Q: The target is an acyl-CoA transferase from Roseivivax.

Target sequence: MPTRHEAITRALVEALAPLAAEVHREADLPEIVPPESLVNVVPEDPEEIEQRLGTGVRDYARAYTLELVVQDPEPAARAAALDALVVAVATALHGQRFGGLVDFLRLSAPQDTDTVPMEGAASLTGAVVTVTAFYETPDNPMETF

Starting minibinder: SKHIKKIIKILEEYISDVINVAKRMMKRIEKVIEKNKGDPKKAAKEVRKVMRFYKLFFMMVFANHSERIKKVIEKMQ

Co-folded model of the target and the binder:
């Protein structure tokens, strides 16, 4: 049984799995087939917001940095592909509670957008979307469930 | 042979594209260092995040050119 922290991470990655993009968790593997788009999920450290005096329940916020990259030779199509990927991420995650594992998710607008021109292949555009999960744990924050 | 010359050209373009990714990454790293003057621990942490982001760009460049070379090899039969 995983901790609450790990269960939420798994649920987030699973929620993104149906996207047309290739989805990785902390990408560490070479890819055999070039994807048209890629989403890399990077869990940041959970941050304790507060511990409740009466129950010992701890309130957490955990950021997930979603790194998005798309490729297309045409600038307008490439921009549209990134926007479509952002929309697809938002559609998969907005309003999600992962069966009660989280109280809610907060999604950011895309940030740090950059385009890398290519000579031998389609040009690349990437951006970052931050997803913050808000949830609780028991007094023992590593207690499995 | 014409196939070998094509593979060499793909490798040249691969190197060029890798350099382009590196240039964009360096430009972002310079901004991060400037924003975090006086806090070298934070600057280093933020630079690591930038490098992680551009790692994806390097991976896609590699995958794209690797596929191009594979297609040339398949035609050498």
């Amino acid at each position: 049984m995983p901790t609450r922290h790990e269960a939420i991470t798994r649920a987030l990655v699973e929620a993104l799995a149906p996207l047309a993009a290739e989805v990785h968790r902390e990408a560490d593997l070479p890819e055999i087939v070039p994807p048209e788009s890629l989403v890399n999920v990077v869990p940041e450290d959970p941050e304790e917001i507060e511990q409740r005096l009466g129950t010992g329940v701890r309130d957490y916020a955990r950021a997930y940095t979603l790194e998005l990259v798309v490729q297309d030779p045409e600038p307008a199509a490439r921009a549209a592909a990134l926007d479509a990927l952002v929309v697809a991420v938002a559609t998969a995650l907005h309003g999600q509670r992962f069966g009660g594992l989280v109280d809610f998710l907060r999604l950011s607008a895309p940030q740090d957008t950059d385009t890398v021109p290519m000579e031998g292949a389609a040009s690349l555009t990437g951006a970052v979307v931050t997803v913050t999960a808000f949830y609780e744990t028991p007094d023992n924050p590593m207690e499995t469930f | 042979s014409k196939h070998i010359k094509k593979i060499i050209k793909i490798l040249e373009e691969y190197i060029s594209d890798v350099i382009n990714v590196a240039k964009r990454m360096m430009k972002r790293i310079e901004k991060v260092i400037e924003k975090n003057k006086g806090d070298p621990k934070k600057a280093a942490k933020e630079v690591r995040k930038v490098m992680r982001f551009y790692k994806l760009f390097f991976m896609m460049v590699f995958a794209n050119h690797s596929e191009r070379i594979k297609k040339v090899i398949e035609k050498m039969q």

A: All the structures and outcomes here are computed predictions, untested by experiment.

Q: Round 1 changes the binder's Phe57 to Leu and Met60 to Asp. What happens?

A: Predicted binding is weaker. In the starting design, these helix 2 residues cover hydrophobic strand positions on the target, including Val69 and Leu124. The variant has no reliable pose, but losing a ring and putting a charge there could both hurt. The starting design remains the current lead.

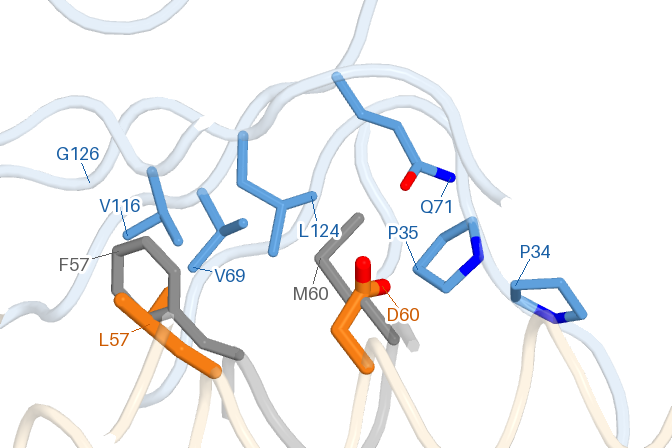
Phe57 to Leu and Met60 to Asp near the target's Val69 and Leu124, with old side chains gray, new ones orange and target residues blue. The close-ups each come from a single predicted structure, whose polar contacts are dashed; the discussion ignores those that don't recur across predictions.

Q: What about Asp17 to Glu with Arg28 to Gln, in helix 1?

A: Predicted affinity falls, and the pair is dropped. Asp17 hydrogen-bonds to the target's backbone at Glu119 and Gly120, while Arg28 forms a salt bridge with its Asp112. Glu changes the reach and Gln removes the charge, but the new pose is too uncertain to show which matters.

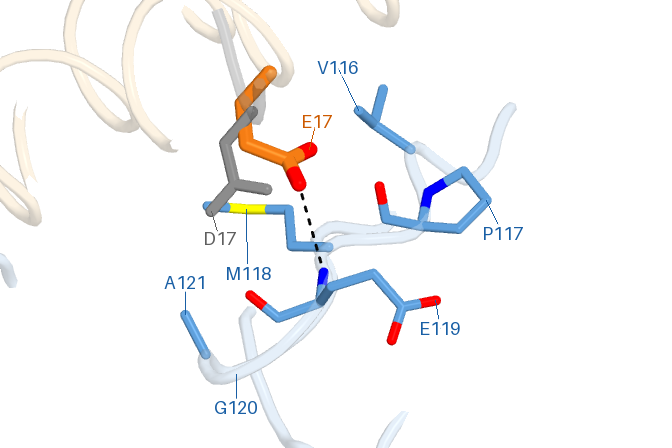
Asp17 to Glu beside the target's Met118, Glu119 and Gly120.

Q: Round 3 combines Val21 to Ser with Leu56 to Tyr. How does it fare?

A: It scores far below the current lead. Val21 in helix 1 rests against the target's Val116, and Leu56 in helix 2 against its Leu38, Asn40, Glu67 and Val69. No dependable pose emerges. Ser gives up hydrophobic surface, and Tyr may be too bulky.

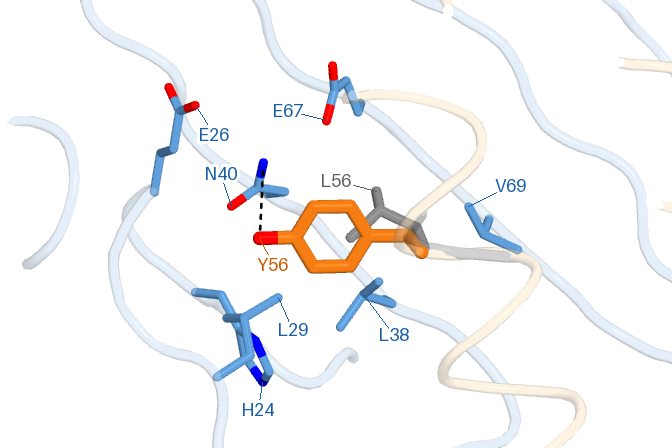
Leu56 to Tyr near the target's Leu38, Asn40, Glu67 and Val69.

Q: And Leu56 to Val alone?

A: Predicted binding is stronger, so this becomes the current lead. Val touches the same target residues as Leu, and the binder's Phe62 now reaches the target's Pro30. The shorter side chain may let the helix settle differently, though the contacts give no clear reason.

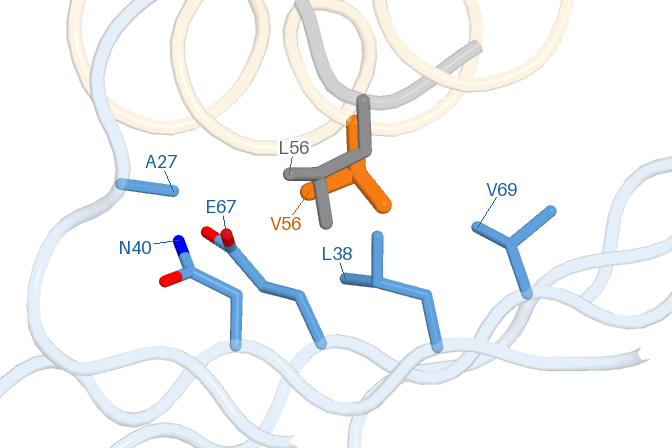
Leu56 to Val beside the target's Leu38, Glu67 and Val69.

Q: Round 5 makes Met60 to Phe and Ala63 to Gly. What is the result?

A: The pair is computed to be favorable and joins Val56 in the current lead. Phe60 keeps Met's contacts with the target's Leu38, Val69, Gln71 and Leu124 and adds Pro34 and Pro35. Gly63, a helical turn away, only grazes Pro34, where Ala was in firm contact. A broader ring beside a smaller neighbor plausibly fits this hydrophobic patch better, though this round cannot separate the edits.

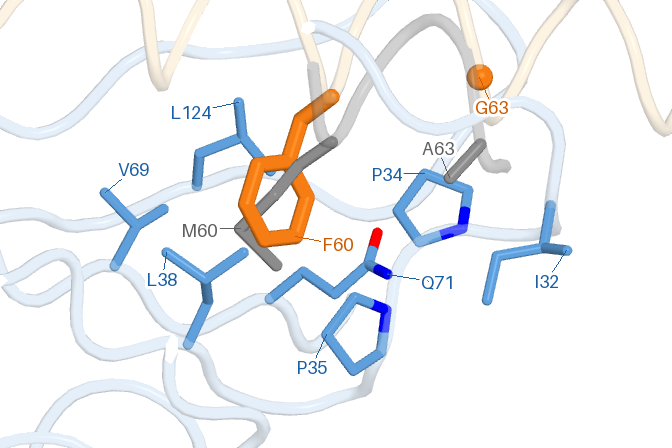
Met60 to Phe and Ala63 to Gly near the target's Pro34, Pro35, Leu38 and Leu124.

Q: What does Phe53 to Leu do?

A: Predicted affinity falls, so Phe stays. From helix 2, its ring lies across the target's Glu67, Gly126, Ala127 and Val128, whereas Leu keeps only Gly126. Glycine and alanine leave a strand surface exposed, which a flat ring probably covers better.

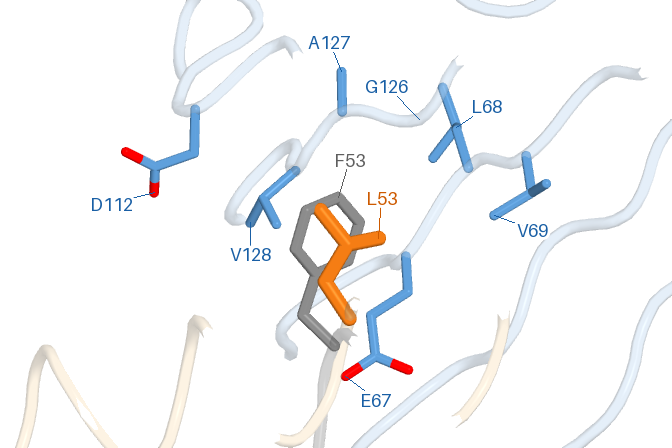
Phe53 to Leu by the target's Glu67, Gly126, Ala127 and Val128.

Q: Round 7 tries Glu13 to Gln and Asp17 to Tyr. How does that compare?

A: It scores below the current lead. In helix 1, Gln13 loses Glu's contact with the target's Glu119, while Tyr17 keeps Asp's contacts with Met118 and Glu119. The binder's Phe57 also leaves the target's Val69, so the cost may lie away from the edits.

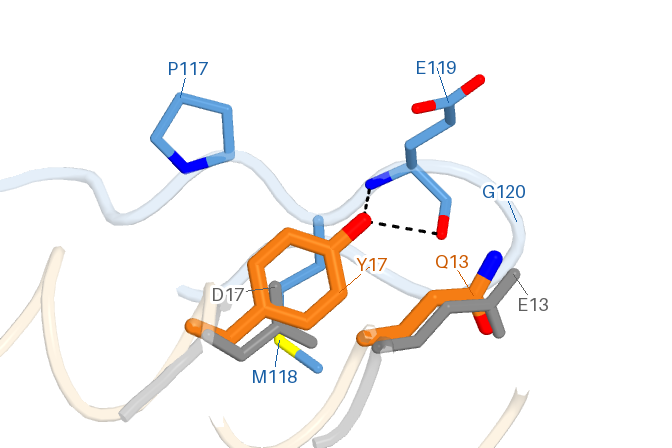
Glu13 to Gln and Asp17 to Tyr along the target's Pro117 to Gly120.

Q: What comes of Arg24 to Gln with Phe53 to Ile?

A: Predicted binding is much weaker, and neither is kept. Arg24 in helix 1 forms a salt bridge with the target's Asp114, which Gln reduces to a neutral hydrogen bond. Ile53 loses the target's Val128 and the backbone hydrogen bond to its Glu67. Both losses could contribute.

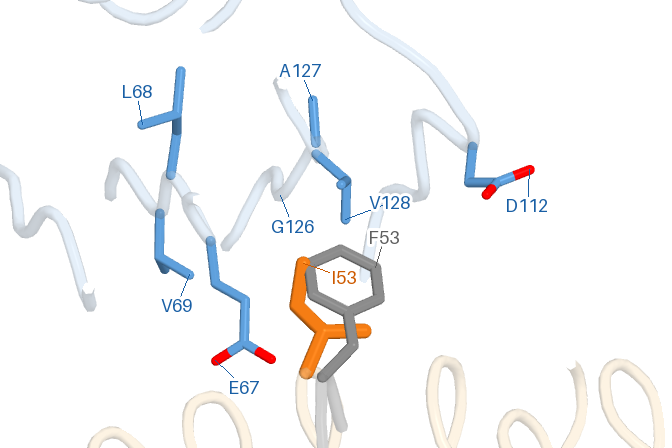
Phe53 to Ile by the target's Glu67, Gly126, Ala127 and Val128.

Q: And Lys49 to Gln with Phe53 to Leu?

A: This scores far below the current lead. Position 49 in helix 2 merely brushes the target, at Glu44 before and Thr65 after. Leu53 now touches only the target's Glu67. The drop exceeds that for Leu alone, perhaps because a positive charge near an acidic surface is lost too.

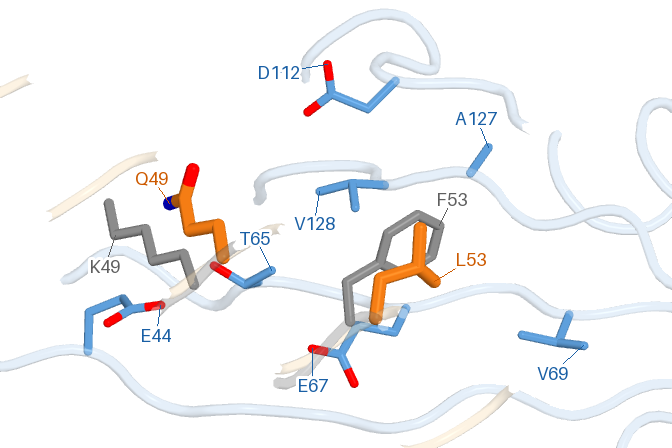
Lys49 to Gln and Phe53 to Leu near the target's Glu44, Thr65 and Glu67.

Q: Round 10 brings Asn20 to Trp and Arg24 to Asn. What follows?

A: Predicted affinity falls, leaving the current lead in place. In helix 1, Trp20 trades a hydrogen bond to the backbone of the target's Pro117 for packing along Thr115 to Pro117. Asn24 hydrogen-bonds to the target's Asp114 but loses Arg's salt bridge and its hold on Thr115 and Val116. The ring apparently cannot make up for the lost polar interactions.

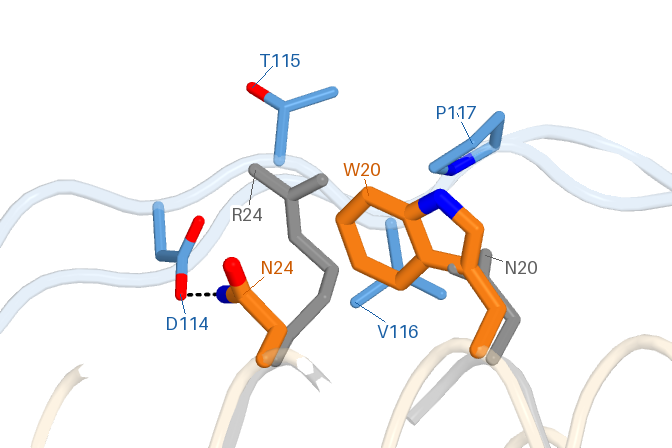
Asn20 to Trp and Arg24 to Asn along the target's Asp114 to Pro117.

Q: What about Phe60 to Arg with the binder's Glu67 to His?

A: The pair is computed to be strongly unfavorable and is discarded. No trustworthy pose remains. The binder's Glu67, late in helix 2, only skims the target's Val33, so the likelier cause is Arg's charge where Phe covered the target's Leu38, Val69 and Leu124.

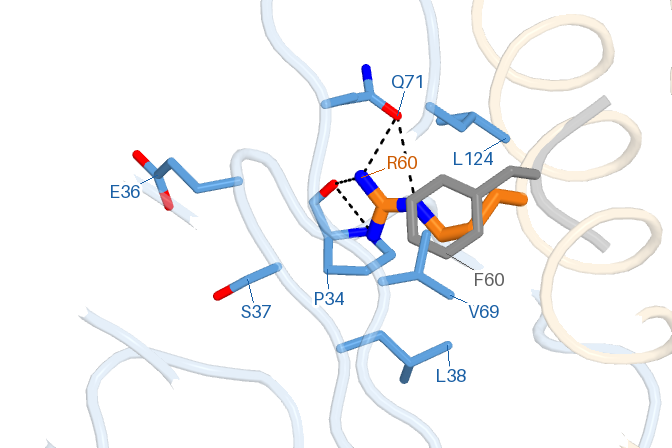
Phe60 to Arg near the target's Pro34, Leu38, Val69 and Leu124.

Q: Round 12 pairs Lys55 to Leu with Phe57 to Trp. How does it do?

A: Predicted binding is far weaker, so both are dropped. Position 55 in helix 2 hardly meets the target either way. Trp57 keeps Phe's contacts and adds the target's Asp114 and Thr115, but the binder's Arg24 loses its hydrogen bond to Thr115 and its Tyr54 stops packing against Asp114. The larger ring may crowd these neighbors.

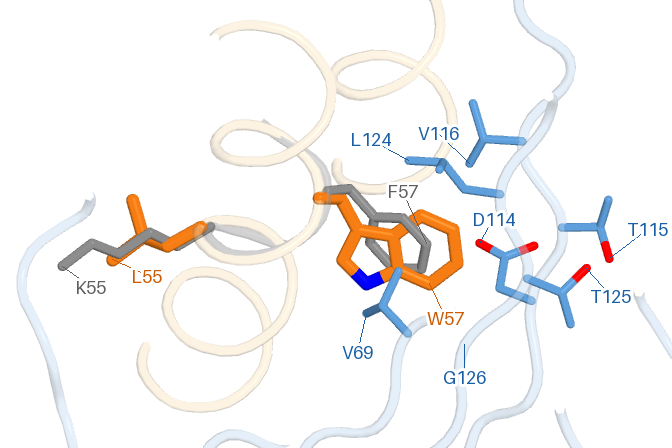
Lys55 to Leu and Phe57 to Trp, with the target's Val69, Asp114, Thr115 and Leu124.

Q: And Arg52 to Lys with Phe60 to Asp?

A: It scores far below the current lead, and the binder shifts position. In helix 2, Lys52 pairs with the target's Glu26, abandoning Arg's contacts with Val42 and Glu44. Asp60 moves to the target's loop at Glu31 and Val33, leaving Leu38 and Val69. A charge again seems ill suited to that hydrophobic patch.

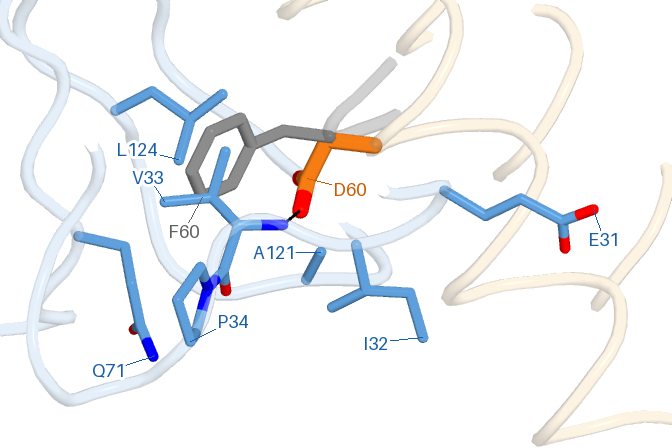
Phe60 to Asp near the target's Glu31, Val33 and Leu124.

Q: Round 14 makes Glu13 to His and Phe60 to Met. What happens?

A: Predicted affinity falls, and the current lead stands. His13 touches the target's Gly120 instead of Glu119. Met60 holds the target's Val69, Gln71 and Leu124 but loses Pro34, Pro35 and Leu38. That fits a preference for the ring, although His may share the cost.

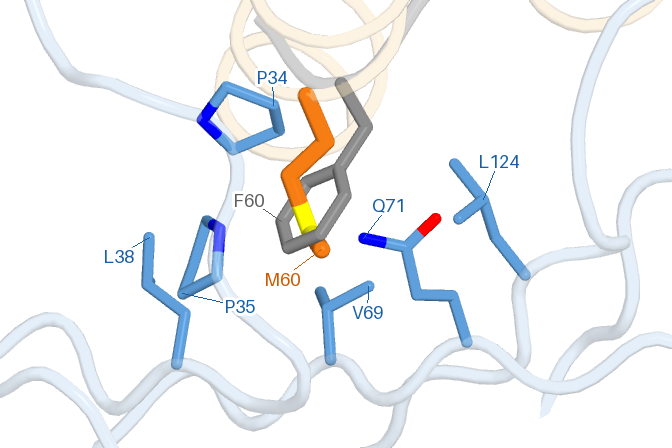
Phe60 to Met near the target's Pro34, Leu38, Val69 and Leu124.

Q: What does Phe58 to Gly do?

A: Predicted binding is stronger, and Gly58 enters the current lead. Neither residue at this helix 2 position makes steady contact with the target, so the contacts do not explain the gain.

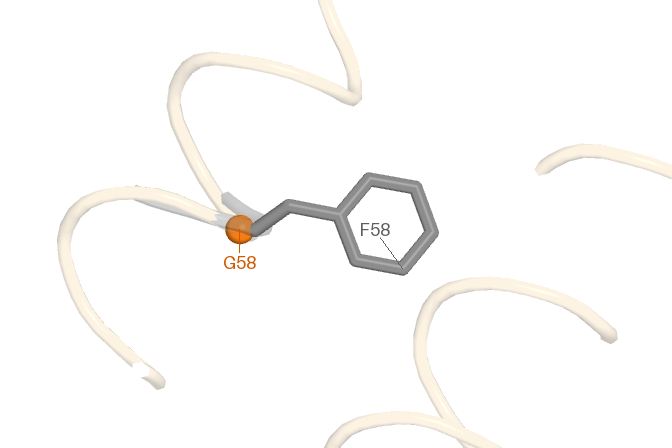
Phe58 to Gly, with no target residue close enough to draw.

Q: How about Glu13 to Lys with Lys70 to Tyr?

A: The pair is computed to be unfavorable and is not kept. Lys13 might seem suited to the target's Glu119, but it rests against Gly120 and forms no salt bridge. Tyr70, near the end of helix 2, loses Lys's faint contact with the target's Ile32.

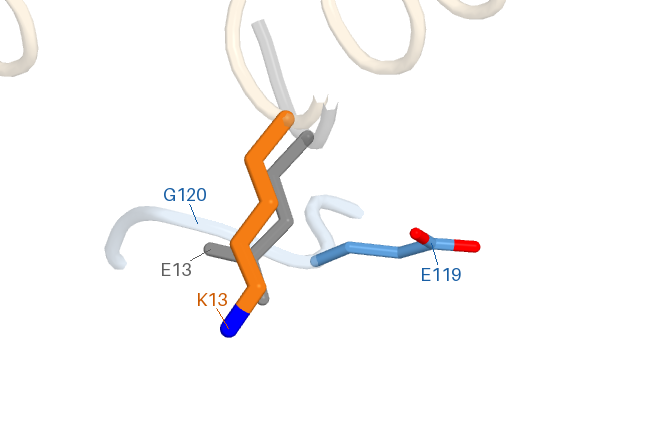
Glu13 to Lys beside the target's Glu119 and Gly120.

Q: Round 17 is Gly63 to Ala. What is the outcome?

A: Predicted binding is weaker, so Gly stays. Gly lightly touches the target's loop at Glu31, Ile32 and Pro34. Ala presses on Pro34, and the binder's Phe60 loses that contact. Although Ala usually suits a helix better, its methyl group seems to get in the way here.

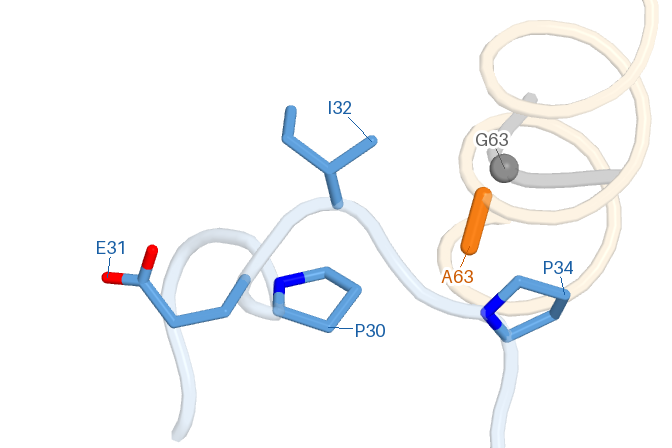
Gly63 to Ala by the target's Glu31, Ile32 and Pro34.

Q: And Asn64 to Phe with the binder's Glu67 to Met?

A: Predicted affinity falls sharply, and both are discarded. In helix 2, Phe64 gives up Asn's hydrogen bond to the target's Gln71, while Met67 settles against its Ile32 and Val33. The binder's Arg68 also loses the target's Gly120, and Phe60 loses Pro34. The new hydrophobic contacts apparently do not repay those losses.

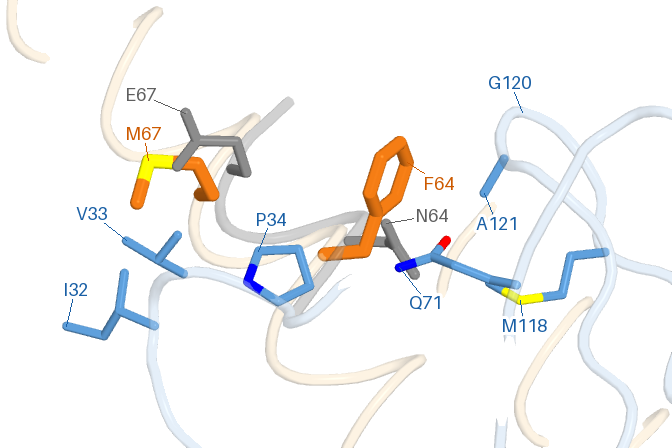
Asn64 to Phe and Glu67 to Met near the target's Ile32, Val33, Gln71 and Ala121.

Q: Round 19 combines Ser16 to Lys with Val56 to Leu. How does it fare?

A: It scores above the current lead and replaces it. In helix 1, Ser16 scarcely reaches the target's Glu119, whereas Lys forms a salt bridge with it. Leu56 touches the target's Glu67 and Val69, as Val does. The salt bridge is a plausible cause, since Val was favored earlier, but the edits are not separated.

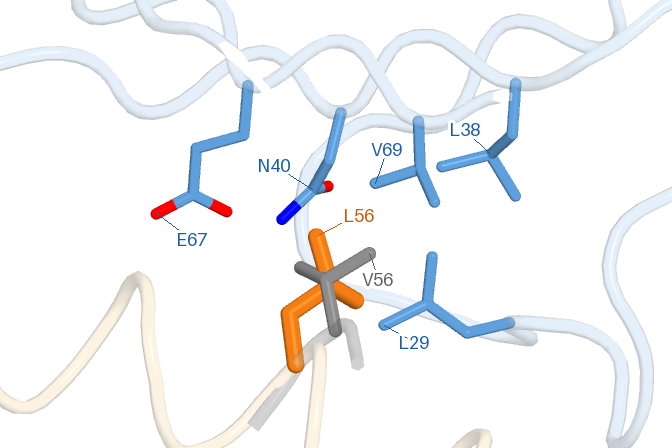
Val56 to Leu near the target's Leu38, Glu67 and Val69.

Q: Which design is best overall?

A: The one from round 19, with predicted binding far stronger than the start's and a confidently modelled interface. It carries Ser16 to Lys, Phe58 to Gly, Met60 to Phe and Ala63 to Gly.

Final sequence: SKHIKKIIKILEEYIKDVINVAKRMMKRIEKVIEKNKGDPKKAAKEVRKVMRFYKLFGMFVFGNHSERIKKVIEKMQ

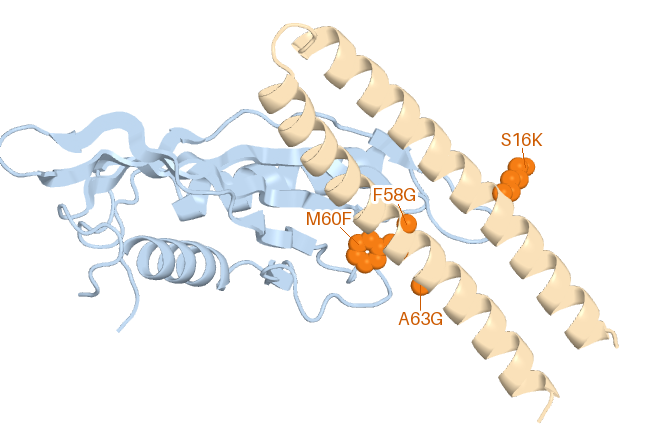
The final complex, with the target pale blue, the binder pale orange and side chains that differ from the start as orange spheres.

Q: What does this target want from a binder?

A: The predictions favor a hydrophobic core on helix 2, with Phe at 53, 57 and 60 covering the target's strands around Val69, Leu124 and Gly126. Leu or Val suits position 56, and Gly63 appears to leave room for the target's Pro34 loop. Gly58 is also favored, for no clear reason.

Around that core, they favor positive side chains facing the target's acids: Lys16 to Glu119, Arg24 to Asp114, Arg28 to Asp112 and Arg52 to Glu44. The binder's Asn64 adds a hydrogen bond to the target's Gln71.

They argue against Leu at 53 and Ala at 63. On evidence from paired edits, they also discourage a charge at 60, a neutral residue at 24, and extra bulk at 56, 57 or 64.